# Reshaping a nanobody against an archaeal peptidase

The target is a peptidase from Nitrososphaerota, possibly a single domain of it. The site combines helices with neighbouring strands and loops, and is rich in nonpolar side chains. Every structure and binding outcome here is computed, not measured.

Target sequence: MIRRLILSSKHIDELKRFTIDSLPQESCALLLGDINGDDIVVSRIISTKNADKSKTTFSIEPNELFEVYKDAENSGLDIVGIFHSHPAPAKPSTIDIKYMKINPIPWLILSTTNNELIVFLYDNIIRQLELVIN

Starting nanobody: EVQLVESGGGTVQPGGSLRLSCEVSGTDIFEHIYGWDRQAPGKQRELVATISIFGATKYADSVKGRFAISRDKDKNTVYLEMNNLKPEDTAVYYCDVKQPDEDDDDFKRSWGQGTQVTVSS

The predicted pose of the binder on its target:
């Protein structure tokens, strides 16, 4: 049972900087890393730029996702999480929940209004994981 | 319109290997979730393997460690590698795709025609 998402303070700084640079748009990134027992350990962050309005529920273009997948494979890593920013409290939207149910990887959410940073995972219910910053 | 065409089935001896292919048209394979189901005569359809948009895989307990699902973007094809095949693996194998239903909470599923796998001595 996955319990913790582990990132470095450098990773957090990267995500926050990317989020600021993306304003007023919501930012999105993929987390690359490994699963070690109950822990997901993040090694790299890949920012994503593109969203197809017709399929906005994920906001990641298939070609862009493939490039990240290729990069992960070449680095010996997996795509182990998603990062989003929200101009609202750090909670998954109704649309996020639909995609979490079929893509059960951690969803790390940063609120741009109150700076909350919370990670969620769907495992029969939406549950909050422990976020560990090293 | 998404279309799925399975191939690579056949007859093998126990312990043998096969690779099934699912050629996808009408969509990019990195846009949706794909899977393989199987149905043996007189039995209900059973999920065998899935691969998420992000490449996470899931397997039925009966095939873990023996089967592997993968994707090839250049060929727009989903594969099922089947190793150490057993008579119990005899079935018609179907590729499926799950797409978000724009109308609401459900996912739209589509299947191919299926390919027969027979494991016999």
């Amino acid at each position: 049972m996955i319990r913790r998402l582990i990132l470095s303070s450098k990773h957090i700084d990267e995500l926050k900087r990317f989020t600021i640079d993306s304003l007023p748009q919501e930012s999105c990134a993929l987390l690359l890393g490994d699963i070690n027992g109950d822990d997901i350990v993040v090694s790299r962050i890949i920012s994503t730029k593109n969203a197809d309005k017709s399929k906005t529920t994920f906001s990641i273009e298939p070609n862009e996702l493939f490039e990240v997948y290729k990069d992960a494979e070449n680095s010996g890593l997996d795509i182990v999480g998603i990062f989003h920013s929200h101009p609202a409290p750090a909670k998954p939207s109704t649309i996020d929940i639909k995609y979490m149910k079929i893509n059960p990887i951690p969803w790390l959410i940063l609120s741009t209004t109150n700076n909350e940073l919370i990670v969620f995972l769907y495992d029969n219910i939406i549950r909050q994981l422990e976020l560990v910053i090293n | 319109e998404v279309q799925l065409v399975e191939s690579g089935g056949g007859t093998v001896q126990p312990g043998g290997s096969l690779r099934l292919s699912c050629e996808v048209s009408g969509t990019d394979i990195f846009e949706h979730i794909y899977g393989w189901d199987r149905q043996a005569p007189g039995k209900q359809r059973e999920l065998v393997a899935t691969i998420s948009i992000f490449g996470a895989t899931k397997y039925a307990d009966s095939v873990k460690g023996r089967f592997a699902i993968s994707r090839d973007k250049d060929k727009n094809t989903v594969y099922l590698e089947m190793n150490n095949l057993k008579p119990e693996d005899t079935a018609v194998y179907y590729c499926d795709v799950k797409q978000p239903d724009e109308d609401d909470d459900d996912f739209k599923r589509s299947w191919g025609q299926g390919t027969q796998v027979t494991v016999s001595s």

Numbering runs sequentially along each chain, not by an antibody scheme. Each mutant is compared with the parent, the best design so far. Residues are the binder's unless marked as the target's.

## F to I at position 30, F to V at 54, F to D at 107

Q: F30 lies against target L65, F66 and Y69, F54 nestles among target L30, L65, I79 and I105, and F107 touches target I102. Briefly, what happens to binding?

A: It is predicted to weaken, with no reliable pose. Removing three rings probably strips away too much nonpolar contact.

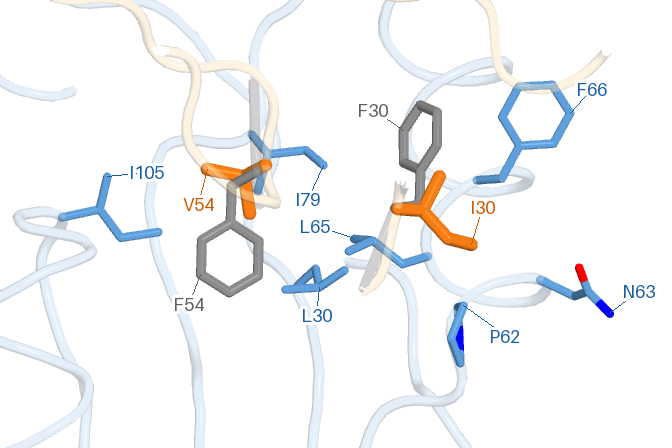
Swaps at 54 and 30, laid onto the parent's pose near target L65, F66 and I79, with old side chains gray, new ones orange and target residues blue. Throughout, dashed lines are the polar contacts of just the one model drawn; the discussion ignores those that don't recur across predictions.

## S to A at position 52, F to S at 54, P to W at 100

Q: S52 grazes target I102 and N103, F54 fills its nonpolar pocket, and P100 touches target Y99. Is this mutant worth making for tighter binding?

A: No, it is predicted to bind worse, and its placement is uncertain. A small, polar serine may leave the pocket empty.

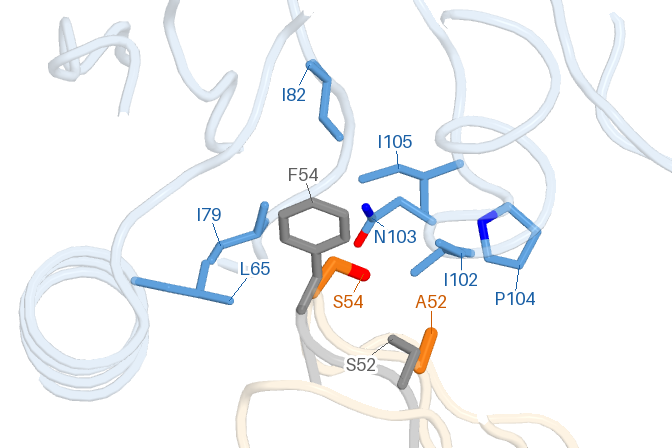
Swaps at 54 and 52 near target I79, N103 and I105.

## P to V at position 100, D to S at 104, F to Y at 107

Q: In CDR3, P100 touches target Y99, D104's backbone hydrogen-bonds to target K98, and F107 meets target I102. Would this mutant be preferred?

A: Yes, it is predicted to bind better and becomes the parent. V100 reaches target K98, Y99 and I102, S104 keeps the bond, and Y107 adds one to target K98's backbone. Broader packing and the new hydroxyl may both help.

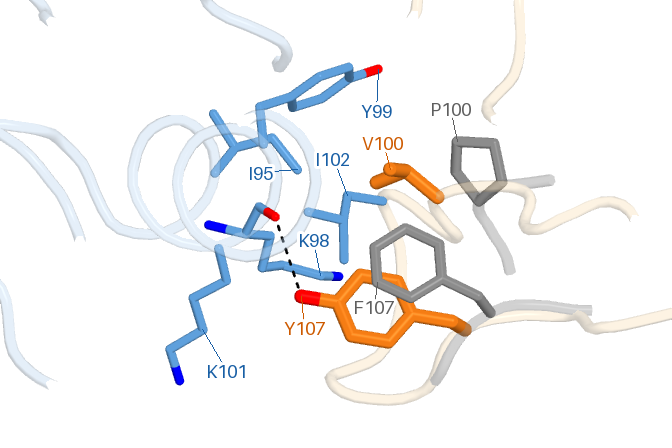
Swaps at 100 and 107 near target K98, Y99 and I102.

## F to Y at position 30, I to T at 53, F to I at 54

Q: F30 and F54 flank target L65, which I53 also touches while its backbone bonds to target N103. Would these swaps improve the binder?

A: Probably not; it looks far worse, with no dependable pose. Added hydroxyls and a lost ring may suit this greasy patch poorly.

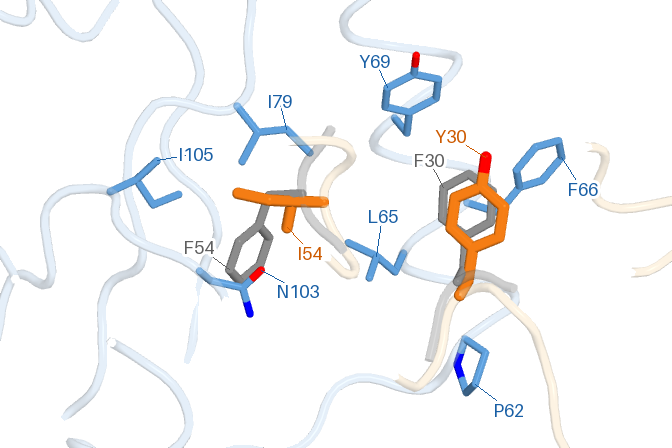
Swaps at 54 and 30 near target L65, F66 and I79.

## E to D at position 31, I to A at 53, Y to H at 107

Q: E31 touches target P62, I53 target L65 and N103, and Y107 target K98 and I102. Could these swaps weaken the interaction?

A: Yes, that is the prediction, and the pose is unresolved. All three side chains shrink, perhaps falling short of their partners.

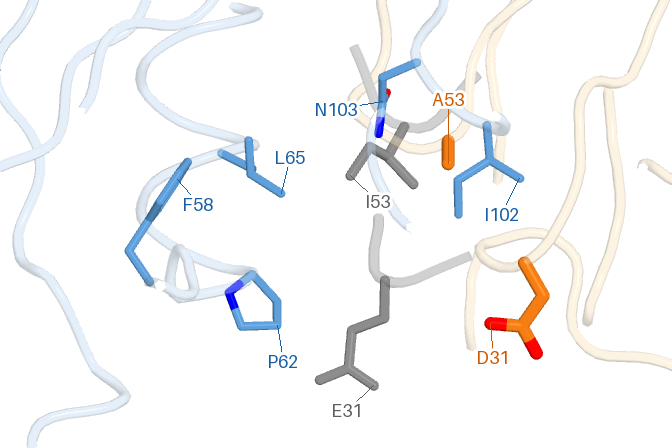
Swaps at 53 and 31 near target P62, L65 and N103.

## F to L at position 30, I to L at 53, D to G at 105

Q: F30 covers target P62, L65, F66 and Y69, I53 touches target L65, and D105 skims target K98. What happens to binding?

A: Predicted binding drops sharply, and no pose is trustworthy. Leucine may be a poor substitute for a flat ring beside the target's aromatics.

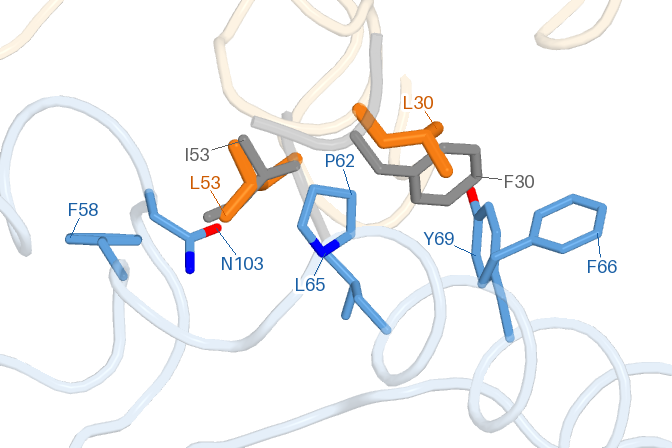
Swaps at 30 and 53 near target L65, F66 and Y69.

## F to I at position 30, F to L at 54, D to E at 103

Q: F30 and F54 grip either side of target L65, while D103 has no lasting contact. Is this mutant worth synthesizing?

A: No, it is expected to bind far worse and lacks a convincing pose. The replacements at 30 and 54 remain nonpolar, suggesting that size and shape matter too.

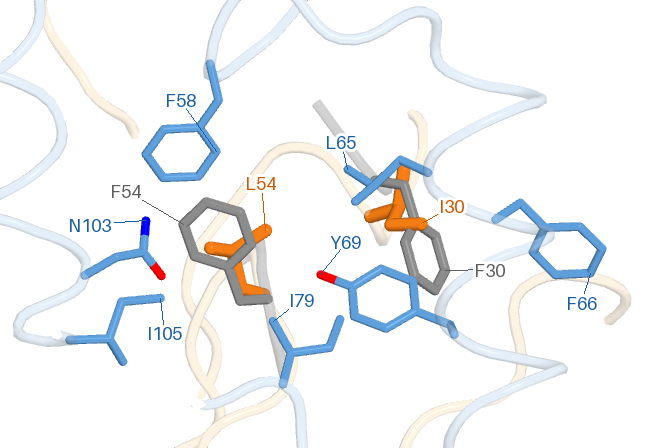
Swaps at 54 and 30 near target L65, F66 and I79.

## I to V at position 33, S to R at 52, K to L at 98

Q: I33 touches target I102 and N103, S52 brushes target N103, and the binder's K98 has no steady partner. Would this mutant beat the parent?

A: Yes, it is modelled to bind better and is carried forward. V33 and L98 meet target I102, and R52 reaches target N103 and P104, though I53 leaves target L65. Better coverage around target I102 may explain the gain.

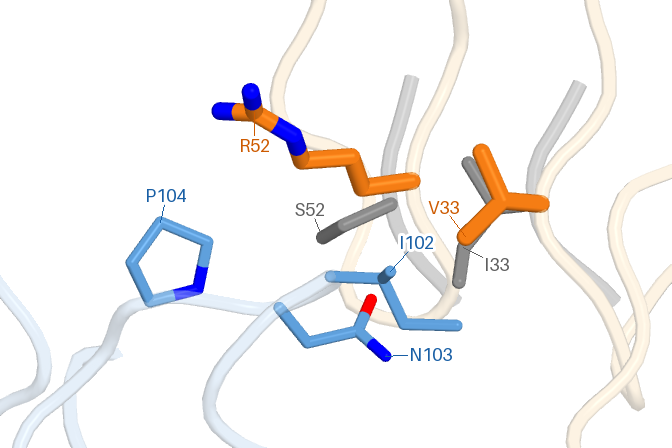
Swaps at 52 and 33 near target I102, N103 and P104.

## D to K at position 28, L to Q at 98, Y to F at 107

Q: D28 touches target P62, L98 and Y107 meet target I102, and Y107 bonds to target K98's backbone. Would these swaps help?

A: Probably not; the mutant looks far worse and cannot be placed reliably. The missing hydroxyl is one suspect, the charge reversal another.

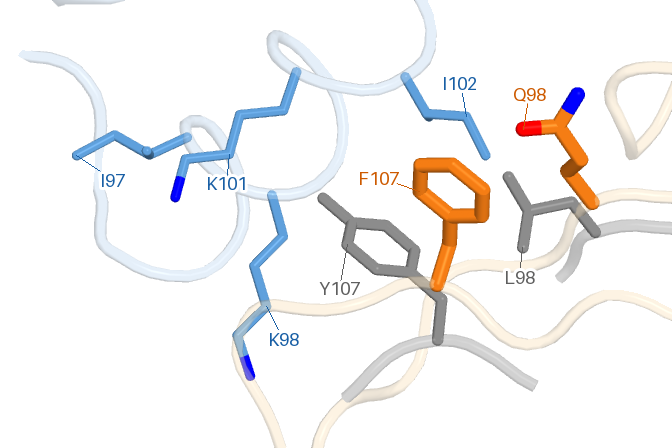
Swaps at 107 and 98 near target K98 and I102.

## I to L at position 53, S to T at 104, D to G at 105

Q: I53 touches target Y99 and N103, S104's backbone bonds to target K98, and D105 grazes it. Could binding weaken?

A: Unlikely; it should stay similar, so the parent stays. L53 keeps the backbone bond to target N103 and meets target F58 and L65, perhaps offsetting the bonds that positions 101 and 104 lose to target K98.

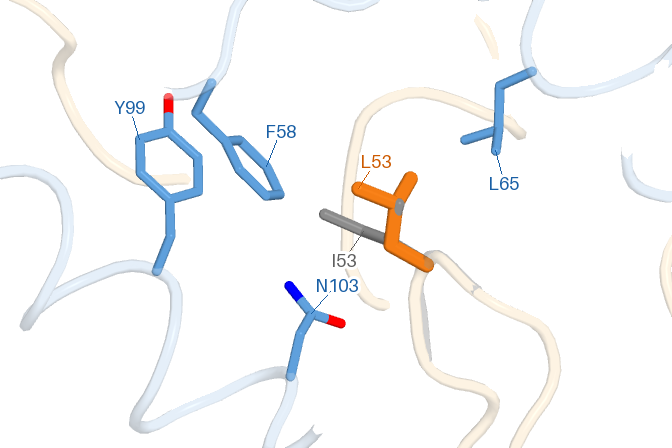
The swap at 53 near target F58, L65 and N103.

## D to S at position 28, I to Y at 53, S to V at 104

Q: D28 rests on target P62, while I53 and S104 bond through their backbones to target N103 and K98, respectively. What happens to binding?

A: It is predicted to fall steeply. S28 still touches target P62, but both bonds vanish, as does D101's to target K98. A new salt bridge from D105 to that lysine apparently cannot compensate.

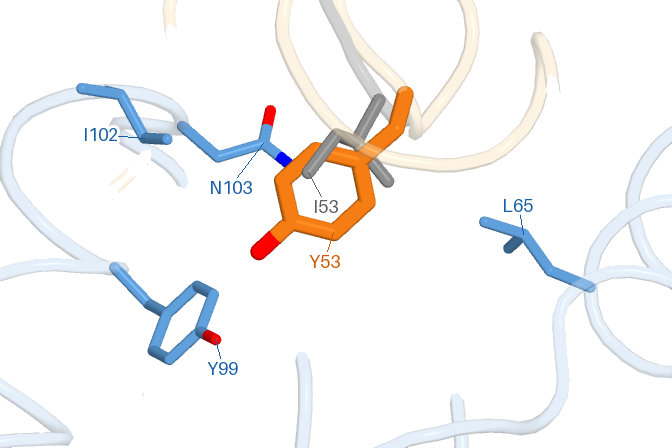
The swap at 53 near target L65 and N103.

## L to V at position 98, V to I at 100, Y to V at 107

Q: All three old residues touch target I102, and V100 and Y107 also meet target K98. Is this mutant worth making?

A: No, it is predicted to bind worse. I100 keeps its partners, but V98 and V107 lose steady contact, probably because valine is too short.

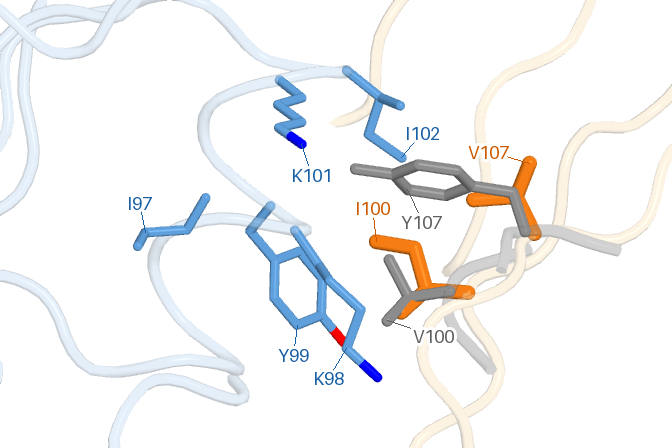
Swaps at 100 and 107 near target K98, Y99 and I102.

## R to N at position 52, T to K at 57, S to E at 104

Q: R52 touches target N103 and P104, T57 has no steady partner, and S104's backbone bonds to target K98. Would this mutant be preferred?

A: Yes, it is predicted to bind better and becomes the parent. N52 touches only target N103, K57 stays free, E104 keeps the bond, and I53 shifts from target Y99 to L65. These contacts do not clearly explain the gain.

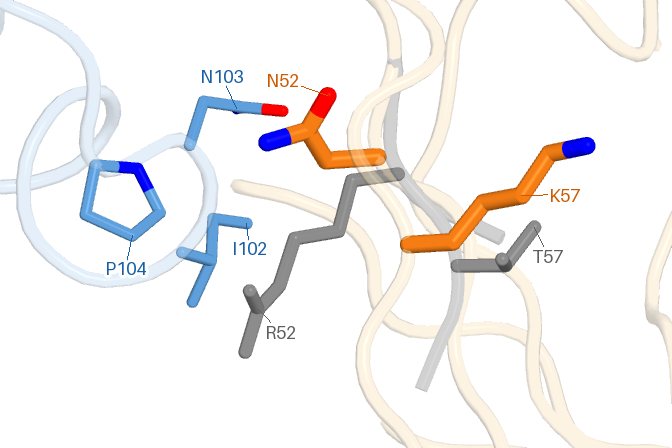
Swaps at 52 and 57 near target N103 and P104.

## G to D at position 55, K to R at 58, V to L at 100

Q: G55 grazes target Y69, K58 has no steady contact, and V100 meets target K98, Y99 and I102. Would these swaps improve the binder?

A: Probably not; it looks far worse. D55 touches target Y69 and R58 stays free, but L100 disengages, and D101 and E102 lose target K98 and I95, respectively. Isoleucine kept those contacts at 100, so branching near the backbone may matter.

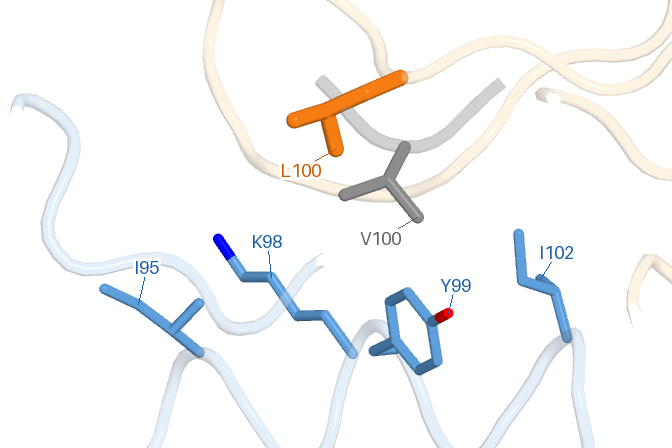
The swap at 100 near target K98, Y99 and I102.

## I to V at position 29, N to R at 52, E to S at 104

Q: I29 has no steady partner, N52 touches target N103, and E104's backbone bonds to target K98. Could the interaction weaken?

A: Unlikely; predicted binding is about the same, and the parent stays. R52 adds target P104 and a bond to target I102's backbone, S104 keeps its bond, and I53 trades target L65 for Y99. Positions 52 and 104 seem to allow some choice.

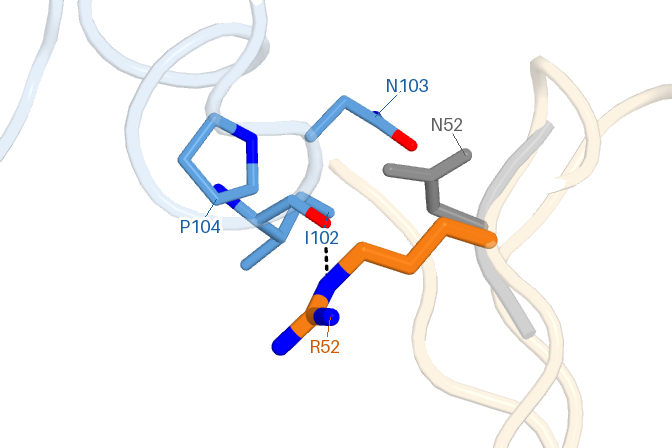
The swap at 52 near target I102, N103 and P104.

## I to L at position 53, L to E at 98, D to Y at 105

Q: I53 touches target L65 and N103, L98 meets target I102, and D105 skims target K98. What happens to binding?

A: Little change is predicted, so the parent stays. L53 holds target L65 and N103, and E98 still reaches target I102. Y105 meets target T94 and I95 and bonds to target K98, perhaps replacing the bonds lost from D101 and E104.

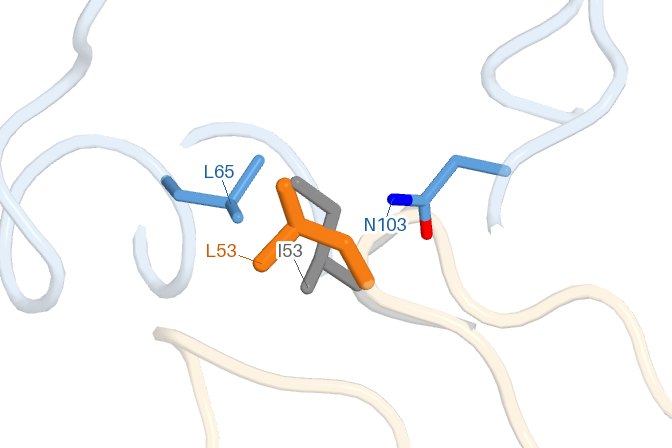
The swap at 53 near target L65 and N103.

## D to Y at position 28, F to I at 30, D to K at 101

Q: D28 touches target P62, F30 covers target P62, L65, F66 and Y69, and D101's backbone bonds to target K98. Is this mutant worth synthesizing?

A: No, it is expected to bind far worse. K101 keeps the bond, but Y28 disengages, I30 holds only target P62 and F66, and framework K73 loses its bond to target N63. The grip on this helix probably loosens.

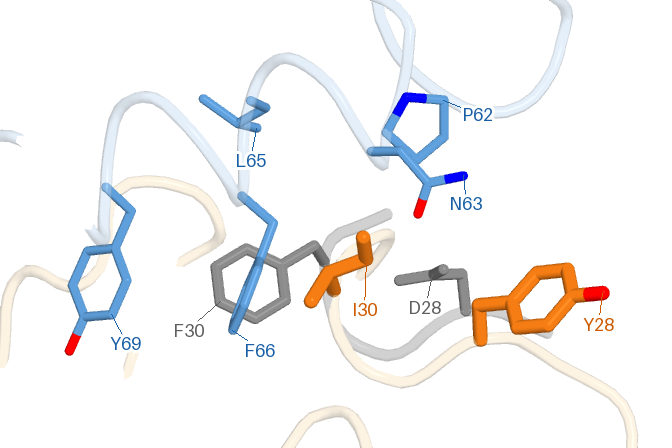
Swaps at 30 and 28 near target P62, L65, F66 and Y69.

## I to T at position 53, E to P at 102, Y to F at 107

Q: I53 touches target L65 and N103, E102 meets target I95 near the like-charged target D52, and Y107 bonds to target K98's backbone. Would this mutant be preferred?

A: No, the parent is predicted to bind far better. P102 keeps target I95 without the charge, and T53 gains a bond to target N103 but leaves L65. F107 still packs but cannot hydrogen-bond. These losses may outweigh the gains.

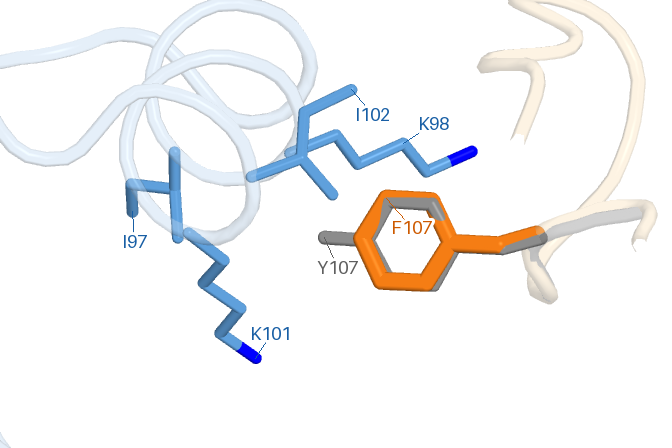
The swap at 107 near target K98, K101 and I102.

## What this target wants

The best design carries V33, N52, K57, L98, V100, E104 and Y107. It has a confidently modelled interface and is predicted to bind far better than the start.

Final nanobody: EVQLVESGGGTVQPGGSLRLSCEVSGTDIFEHVYGWDRQAPGKQRELVATINIFGAKKYADSVKGRFAISRDKDKNTVYLEMNNLKPEDTAVYYCDVLQVDEDEDDYKRSWGQGTQVTVSS

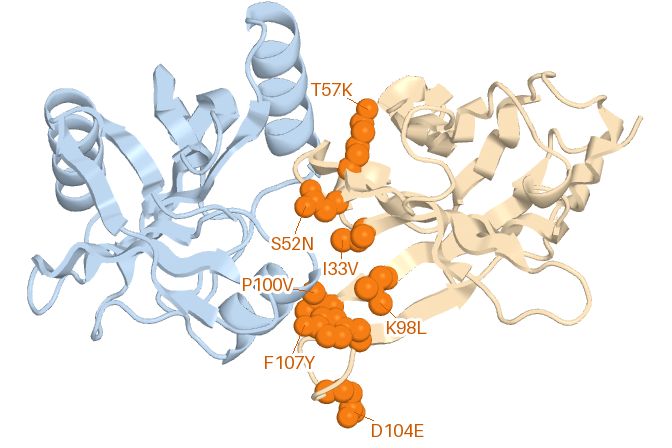
The final complex, target pale blue and binder pale orange, with side chains that differ from the start as orange spheres.

Because swaps came in groups, single-position lessons are inferences. The predictions favor phenylalanine at 30, against target L65, F66 and Y69, and at 54, among target L30, L65, I79 and I105. They favor isoleucine or leucine at 53, with its backbone bonded to target N103. Around target I102, they favor valine at 33 and 100, a side chain longer than valine at 98, and tyrosine at 107, whose hydroxyl can reach target K98's backbone.

Positions 52, 104 and 105 look more forgiving. The predictions argue against replacing the rings at 30 and 54, giving up the tyrosine at 107, or disturbing D28 and K73 along the helix that bears target P62 and N63.